# Mutational analysis of a minibinder against a lectin-like protein

The target is a lectin-like protein from Elasmobranchii.

Target sequence: MDPGTKLLLFFASLCCCDLQAAEEDVAESKITERREHKRRKREQFCDVWCLPNWALYNYTCYRVLPGLRTWVDAEVYCQNMVPGGHLASLHSLETSEFLADLSLNTLNSNMVWVGASDKYKAQIFFWTDGSQWDYFLWQSNYPTVGLLNHHCVLLQCVGLDAHSMSNADCSQSFAAVCEYKPEFD

Starting binder sequence: MSDEDDDRLIDFDEALEIVIEGVREEFPDIDDGYLRHSRLQLERAEERPPGAEFDLGEVREALEEARERGNPNRALQLLLFYYLEDQA

Modelled complex:
């Protein structure tokens, strides 16, 4: 019997198997297929891991820092916690809602520093992580102009202005939210 | 062993309870606020598929991996895949 015939018989065995055991094997096959589908989803997700105490949202890891810090001290702290760490950038309302919930539920913080500043040119904001300035939601009458050192951005976590941004004195101390991008395993 | 029933199907709420309790036991130094937030976020997910099912074995395997890796997120991320689906 040549090798091609053995391979064909093996293949036919796989293709023709098991109609006679079908009812239990079909149920077992459906369980196996569902488990394998969920395993593939889990493995895709498991390739992207946050460190302990960091929360995953939209492929970014976030953590609210205990303690109150100035904007600069908070950014330095984020950078020192993890490679590629920064104060969080905001690119959608949904991210702002997630971070407000995280801040409120973990530390009951009403306002938190995020990684935006216009320190280099007034009214020209940047994210410390270098991402594009492509989203903002300012509170009414914000950003303010002409106030000394009001170049750093807070996210409001509670109240009628929840999920909105304000600029504030960078030397004030608030809780802060750090971010980093997880690496693949 | 009673734990050999790893093929038993459980719903999301039971899986969440098993994962949260397992993480609390294996990681006693976990930030309480982080764990509380993770629980509340997952409980409030309106986009959870109705009747989402896990087998008990995959939940137990995730907890064992979290313990072995020293990272509770290995177990908590099992539950987050539904949330990520809603973002796609």
């Amino acid at each position: 019997m040549d090798p091609g015939t053995k391979l064909l018989l093996f293949f036919a065995s796989l293709c023709c198997c098991d109609l006679q055991a079908a009812e239990e094997d079909v149920a077992e096959s459906k369980i196996t297929e569902r488990r394998e589908h969920k395993r593939r989803k889990r493995e895709q997700f498991c390739d992207v891991w946050c460190l302990p105490n960091w929360a995953l949202y939209n492929y970014t890891c976030y953590r609210v820092l205990p303690g109150l810090r100035t904007w600069v001290d908070a950014e330095v702290y984020c950078q020192n916690m993890v490679p590629g760490g920064h104060l969080a950038s905001l690119h959608s309302l949904e991210t702002s809602e997630f971070l407000a919930d995280l801040s409120l539920n973990t530390l009951n913080s009403n306002m938190v520093w995020v990684g935006a500043s216009d320190k280099y040119k007034a009214q020209i904001f940047f994210w410390t992580d270098g991402s594009q300035w492509d989203y903002f939601l300012w509170q009414s009458n914000y950003p303010t102009v002409g106030l000394l050192n009001h170049h750093c951005v807070l996210l409001q976590c509670v109240g009628l202005d929840a999920h909105s941004m304000s600029n504030a004195d960078c030397s004030q101390s608030f809780a802060a939210v750090c971010e980093y991008k997880p690496e693949f395993d | 062993m009673s734990d050999e029933d790893d093929d038993r199907l459980i719903d999301f709420d039971e899986a969440l309870e098993i994962v949260i309790e397992g993480v609390r036991e294996e990681f006693p130094d976990i930030d309480d606020g982080y764990l509380r937030h993770s629980r509340l976020q997952l409980e409030r997910a309106e986009e959870r598929p109705p009747g989402a099912e896990f087998d008990l074995g995959e939940v137990r395997e995730a907890l064992e991996e979290a313990r072995e890796r020293g990272n509770p997120n290995r177990a908590l991320q099992l539950l987050l895949f539904y949330y990520l689906e809603d973002q796609a």

All structures and changes in binding described here come from computation, not from measurement.

## R69K

R69K is predicted to be neutral. Arg69, in binder helix 4, only grazes the target's Asp185, and lysine finds no stable partner as the pose shifts. There is apparently little to lose, and the starting design remains the current lead.

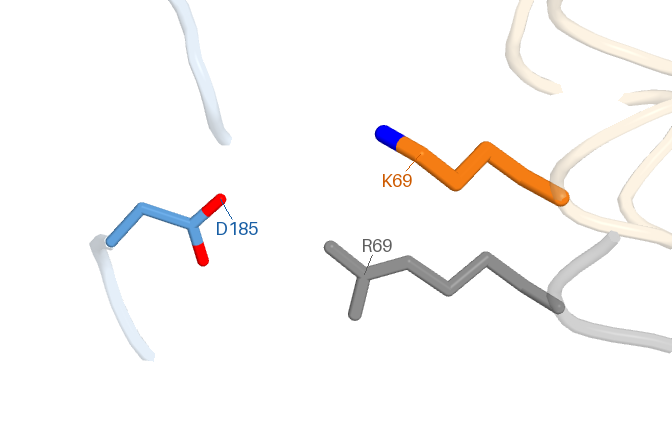
R69K near target Asp185, with the old side chain in gray, the new one in orange and target residues in blue. Here and below, any dashes link polar atoms that lie close in one sampled model; the text counts only contacts that most of the models share.

## L80A

With L80A, predicted binding is stronger, and this design becomes the current lead. Leu80, in helix 5, only brushes target Leu56, whereas alanine rests against target Phe11 in a shifted pose. Binder Leu76 also reaches Phe11, and binder Arg74 gains a salt bridge to target Asp47, although binder Asn73 loses some hydrogen bonds. The smaller side chain probably lets the helix settle against the aromatic ring.

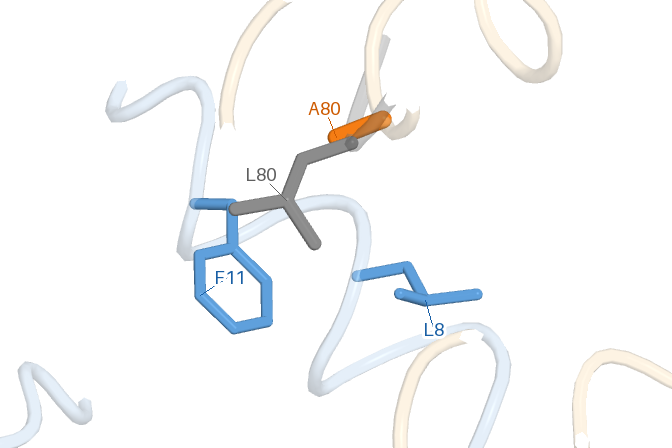
L80A beside target Leu8 and Phe11, with the old binder laid onto the new pose.

## L42I and R69F

The design carrying L42I and R69F ranks worse and is set aside. In helix 3, Leu42 has no persistent contact, and isoleucine merely skims target Leu7. Arg69, which lies against target Trp49 in the current lead, gives way to a phenylalanine with no lasting partner. That loss may matter, as may isoleucine's weaker preference for helices, but the mutations cannot be separated.

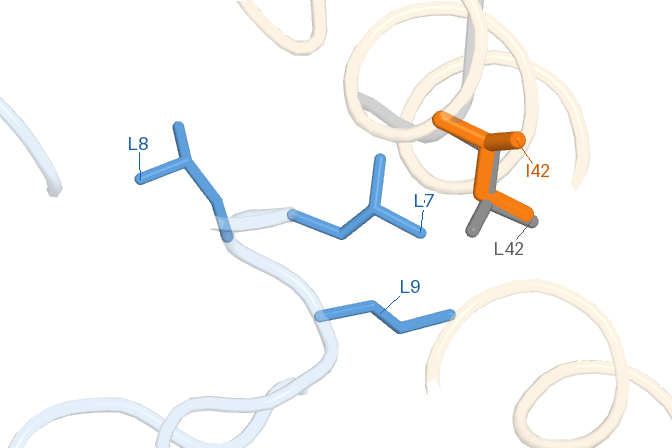
L42I with target Leu7, Leu8 and Leu9.

## L40Q and E85D

Together, L40Q and E85D come out behind in the prediction. In helix 3, Leu40 lies against target Asn105, and glutamine hydrogen-bonds to it instead. In helix 5, the shorter Asp85 still touches target Lys38 but loses the salt bridge made by glutamate. Either exchange could be responsible, and neither is kept.

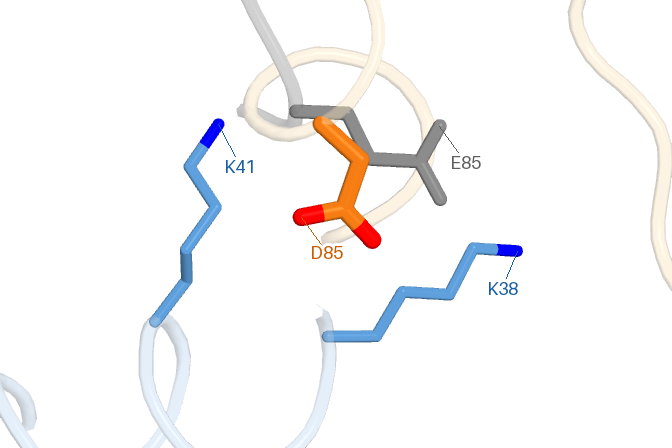
E85D with target Lys38 and Lys41.

## R69M

R69M is predicted to be harmless, though no improvement, so the current lead stands. Methionine lies against target Trp49 as arginine does, suggesting that this contact depends on a long, flexible chain more than on charge.

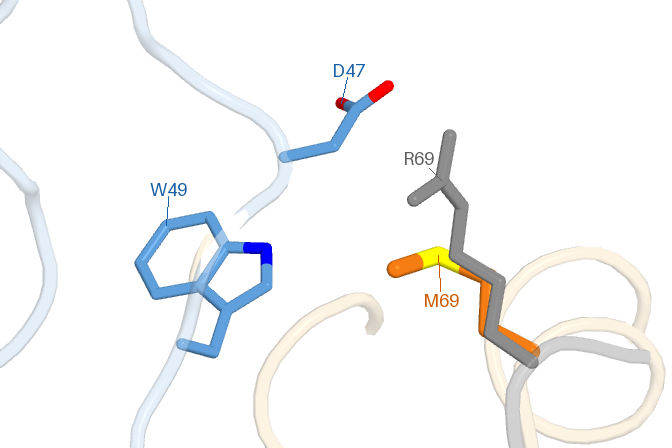
R69M with target Asp47 and Trp49.

## I30V, A45I and L76V

Predicted binding is weaker with I30V, A45I and L76V, which are discarded. Binder loop position 30 stays at the fringe of target Asn53, and Val76 in helix 5 retains the contact with target Phe11. In helix 3, Ile45 reaches target Pro3 and Leu7, where alanine has no steady contact. Elsewhere, binder Tyr34 loses target Trp54 and some backbone hydrogen bonds disappear, while salt bridges form with target Arg42. Placing β-branched residues in helices may cost more than the added contacts return.

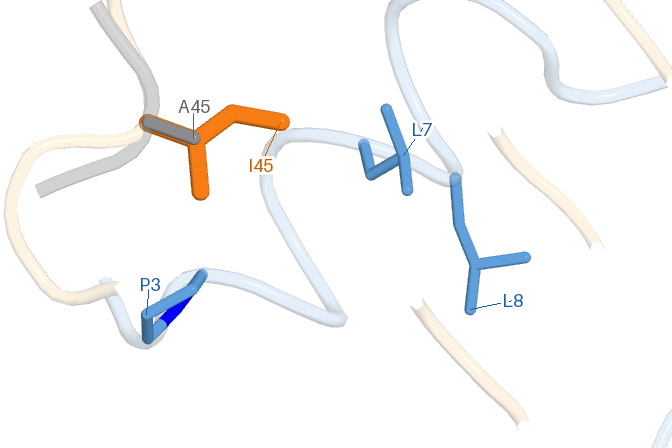
A45I with target Pro3, Leu7 and Leu8.

## P72I and F81T

P72I with F81T is predicted to be severely deleterious. The design yields no reliable complex and is dropped. Both residues belong to helix 5, where Pro72 meets target Pro52 and Phe81 spans target Ala12, Arg42 and Phe45. Threonine could hardly cover that surface, and isoleucine lacks proline's rigid ring, so either might unseat the helix.

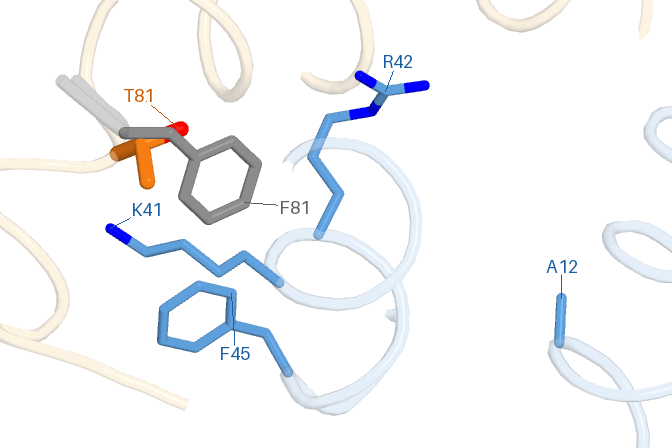
F81T with target Ala12, Lys41, Arg42 and Phe45.

## L9M, Y34D and S38F

The combination of L9M, Y34D and S38F ranks far worse and is rejected, with no dependable pose to inspect. In the current lead, Leu9 of strand 1 is peripheral to target Ile31 and Arg34. In helix 3, Tyr34 covers target Asn53, Trp54 and Ala55, while Ser38 lightly touches target Phe11. Replacing the tyrosine ring with a small charged group is a plausible cause, as is crowding by Phe38.

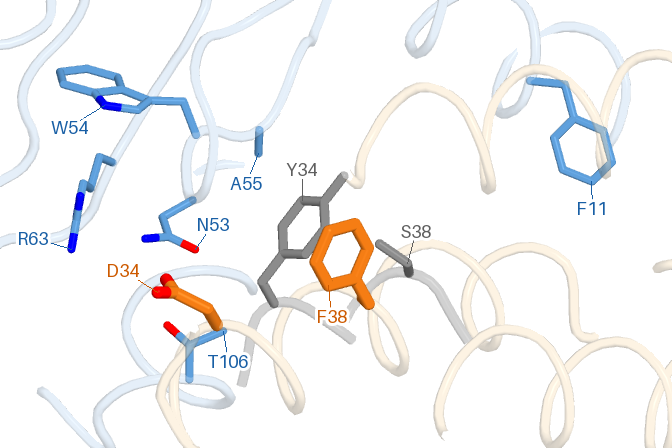
Y34D and S38F with target Phe11, Asn53, Trp54, Ala55, Arg63 and Thr106.

## H37F

H37F leaves predicted binding about the same and is not adopted here. His37, in helix 3, contacts target Phe98 and Leu102 and hydrogen-bonds to Asn105. Phenylalanine keeps Phe98 and Leu102, gives up Asn105, and adds target Asp101 and Thr106. Broader packing seems to balance the lost hydrogen bond.

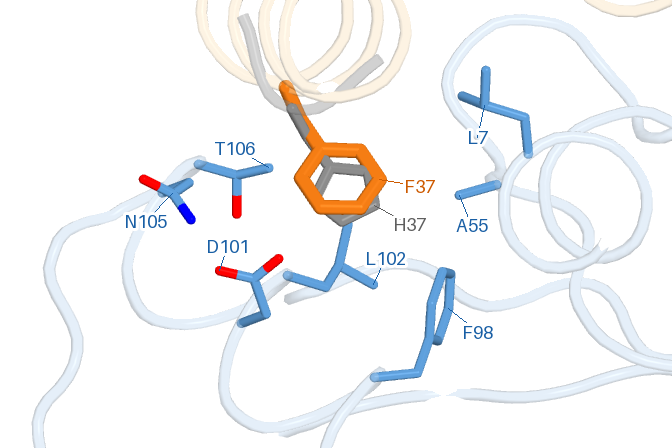
H37F with target residues including Phe98, Asp101, Leu102, Asn105 and Thr106.

## D6E and E85T

D6E and E85T are jointly predicted to be neutral, and the current lead is retained. Position 6, in helix 1, hydrogen-bonds to target Arg35 through its backbone, which either side chain allows. Thr85 trades the salt bridge with target Lys38 for contact with Lys41. That bridge thus appears dispensable, so its loss alone is an unconvincing explanation for the L40Q and E85D result.

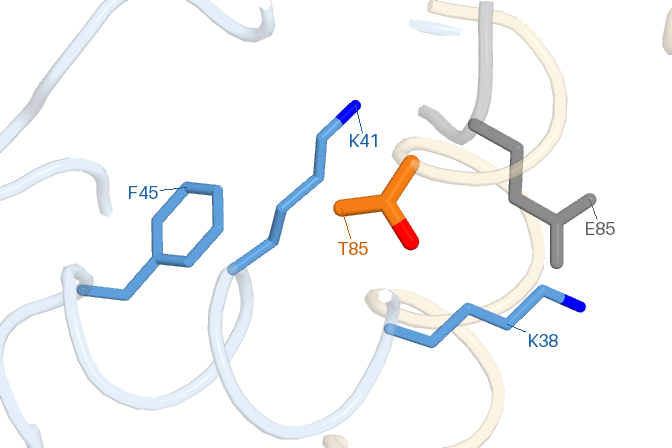
E85T with target Lys38, Lys41 and Phe45.

## E58L

E58L ranks level with the current lead and is not carried forward. Glu58, in helix 4, forms a salt bridge with target Lys38, whereas leucine lies along Arg35 and Lys38. Binder Glu61 and Glu65 meanwhile pair with target Arg42, perhaps compensating on this broadly basic surface.

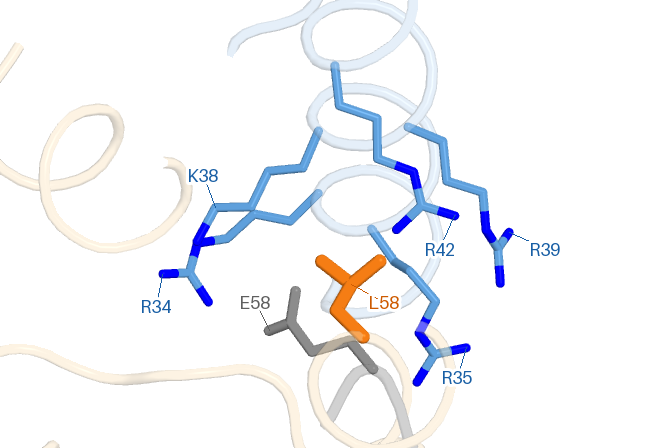
E58L with target Arg34, Arg35, Lys38, Arg39 and Arg42.

## H37F, D55E and R74V

Combining H37F, D55E and R74V is predicted to be beneficial, and the design becomes the current lead. In a shifted pose, Phe37 loses histidine's hydrogen bond but contacts target Phe98, Asp101, Leu102, Asn105 and Thr106. In strand 2, the longer Glu55 pairs with target Arg34 and Lys38 in place of Arg35. In helix 5, Val74 keeps the contact with target Trp49 without arginine's salt bridge to Asp47. Binder Tyr34 also gains a hydrogen bond to the backbone of target Trp54. Since H37F alone is neutral, the gain presumably involves the other mutations or their interplay with it.

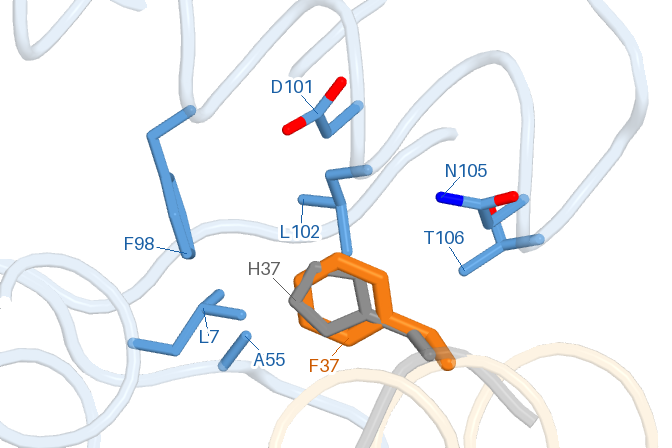
H37F with target Leu7, Ala55, Phe98, Asp101, Leu102, Asn105 and Thr106.

## N73R and Q77V

N73R and Q77V are predicted to be harmful as a pair and are not kept. In helix 5, Asn73 hydrogen-bonds to the target backbone at Cys50, Leu51 and Trp54, and Gln77 does so at Val48. The pose shifts, with Arg73 bonding to the backbone of target Phe11 and touching Trp49, while Val77 lies against target Phe11 and Phe45. The original amides probably suit the exposed backbone of this target loop better: valine's side chain cannot hydrogen-bond, and arginine is much longer than asparagine.

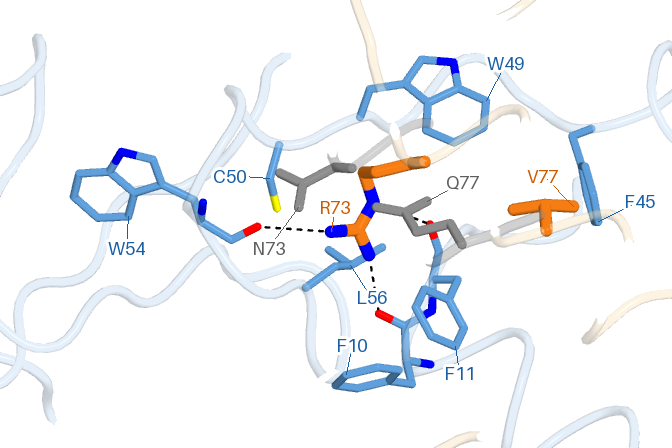
N73R and Q77V with target residues including Phe11, Phe45, Trp49, Cys50 and Trp54.

## A45L and P49Y

The design with A45L and P49Y comes out ahead in the prediction and becomes the current lead. Neither original residue holds a steady contact. Leu45, in helix 3, now meets target Leu7, and Tyr49, in a binder loop, lies over target Gly4. Binder Phe37 also gains target Phe10. Covering the target's nonpolar N-terminal helix likely helps, although neither mutation is isolated. Ile45 also reaches Leu7 in an earlier, lower-ranked design, so that contact is no guarantee of improvement.

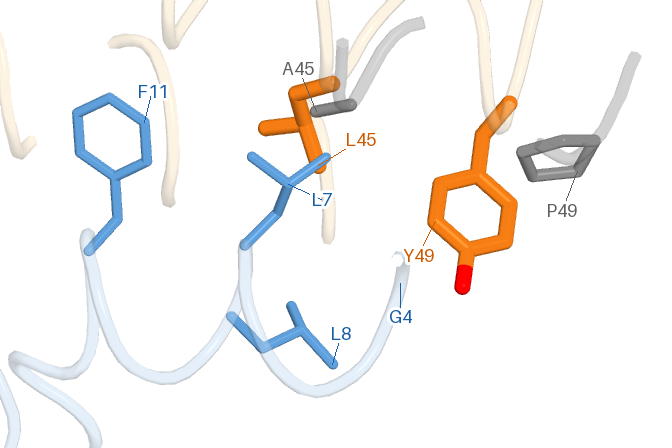
A45L and P49Y with target Gly4, Leu7, Leu8 and Phe11.

## F37V, R44E and G70P

Predicted binding is much weaker with F37V, R44E and G70P, and the design, lacking a credible pose, is discarded. Valine is probably too small for the site that Phe37 fills between target Phe10, Phe98 and Leu102. R44E, also in helix 3, replaces a salt bridge to target Asp101 with a like charge. G70P stiffens a binder loop at the edge of target Pro52. Any of these could contribute.

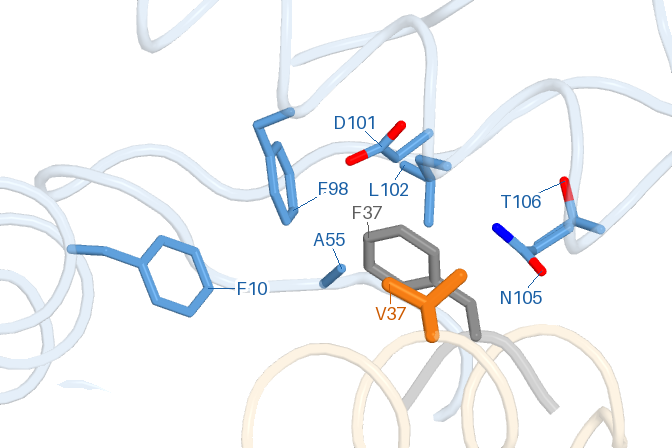
F37V with target residues including Phe10, Phe98, Asp101 and Leu102.

## F37L and V74R

F37L with V74R ranks far worse, again without a trustworthy complex, and the current lead stands. Leucine removes the ring from the site around target Phe10 and Phe98, while arginine replaces the valine resting on target Trp49. Arg74 is tolerated in earlier designs, including one with Phe37, so suspicion falls mainly on F37L, though it is not tested alone.

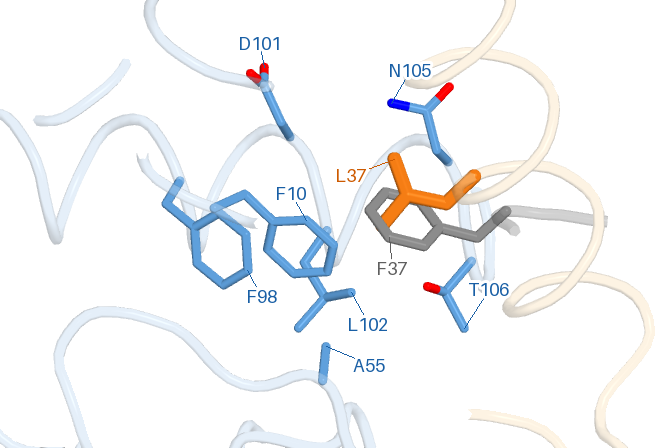
F37L with target residues including Phe10, Phe98, Leu102 and Thr106.

## The final design

The best design carries H37F, A45L, P49Y, D55E, R74V and L80A. It ranks far better than the starting design, and its interface is predicted with confidence.

Final binder sequence: MSDEDDDRLIDFDEALEIVIEGVREEFPDIDDGYLRFSRLQLERLEERYPGAEFELGEVREALEEARERGNPNVALQLLAFYYLEDQA

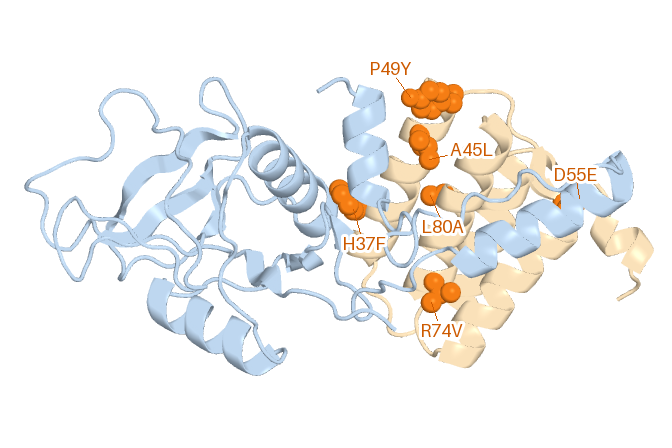
The final complex, with the target in pale blue, the binder in pale orange and side chains that differ from the start as orange spheres.

## What the target asks of a binder

Binder helices 3 and 5 carry most of the modelled interface. In helix 3, the predictions favor Tyr34 against target residues 53 to 55, an aromatic ring at position 37 beside target Phe98 and Leu102, and Arg44 opposite target Asp101. Leu45 and the nearby Tyr49 extend coverage to the target's N-terminal helix.

In helix 5, they favor Pro72 against target Pro52, amides at 73 and 77 for the target's loop backbone, a nonpolar contact from 74 to target Trp49, and a large ring at 81 over target Arg42 and Phe45. Position 80 is best kept small beside target Phe11, the only preference established by a beneficial single mutation. Acidic binder residues complement the target's basic helix, although the salt bridges from 58 and 85 appear replaceable, and position 69 accepts lysine or methionine.

The predictions argue against aliphatic residues at 37, removal of the rings at 34, 72 or 81, a negative charge at 44, and replacement of the amides at 73 and 77. Because these cautions come from combined mutations, each remains an inference.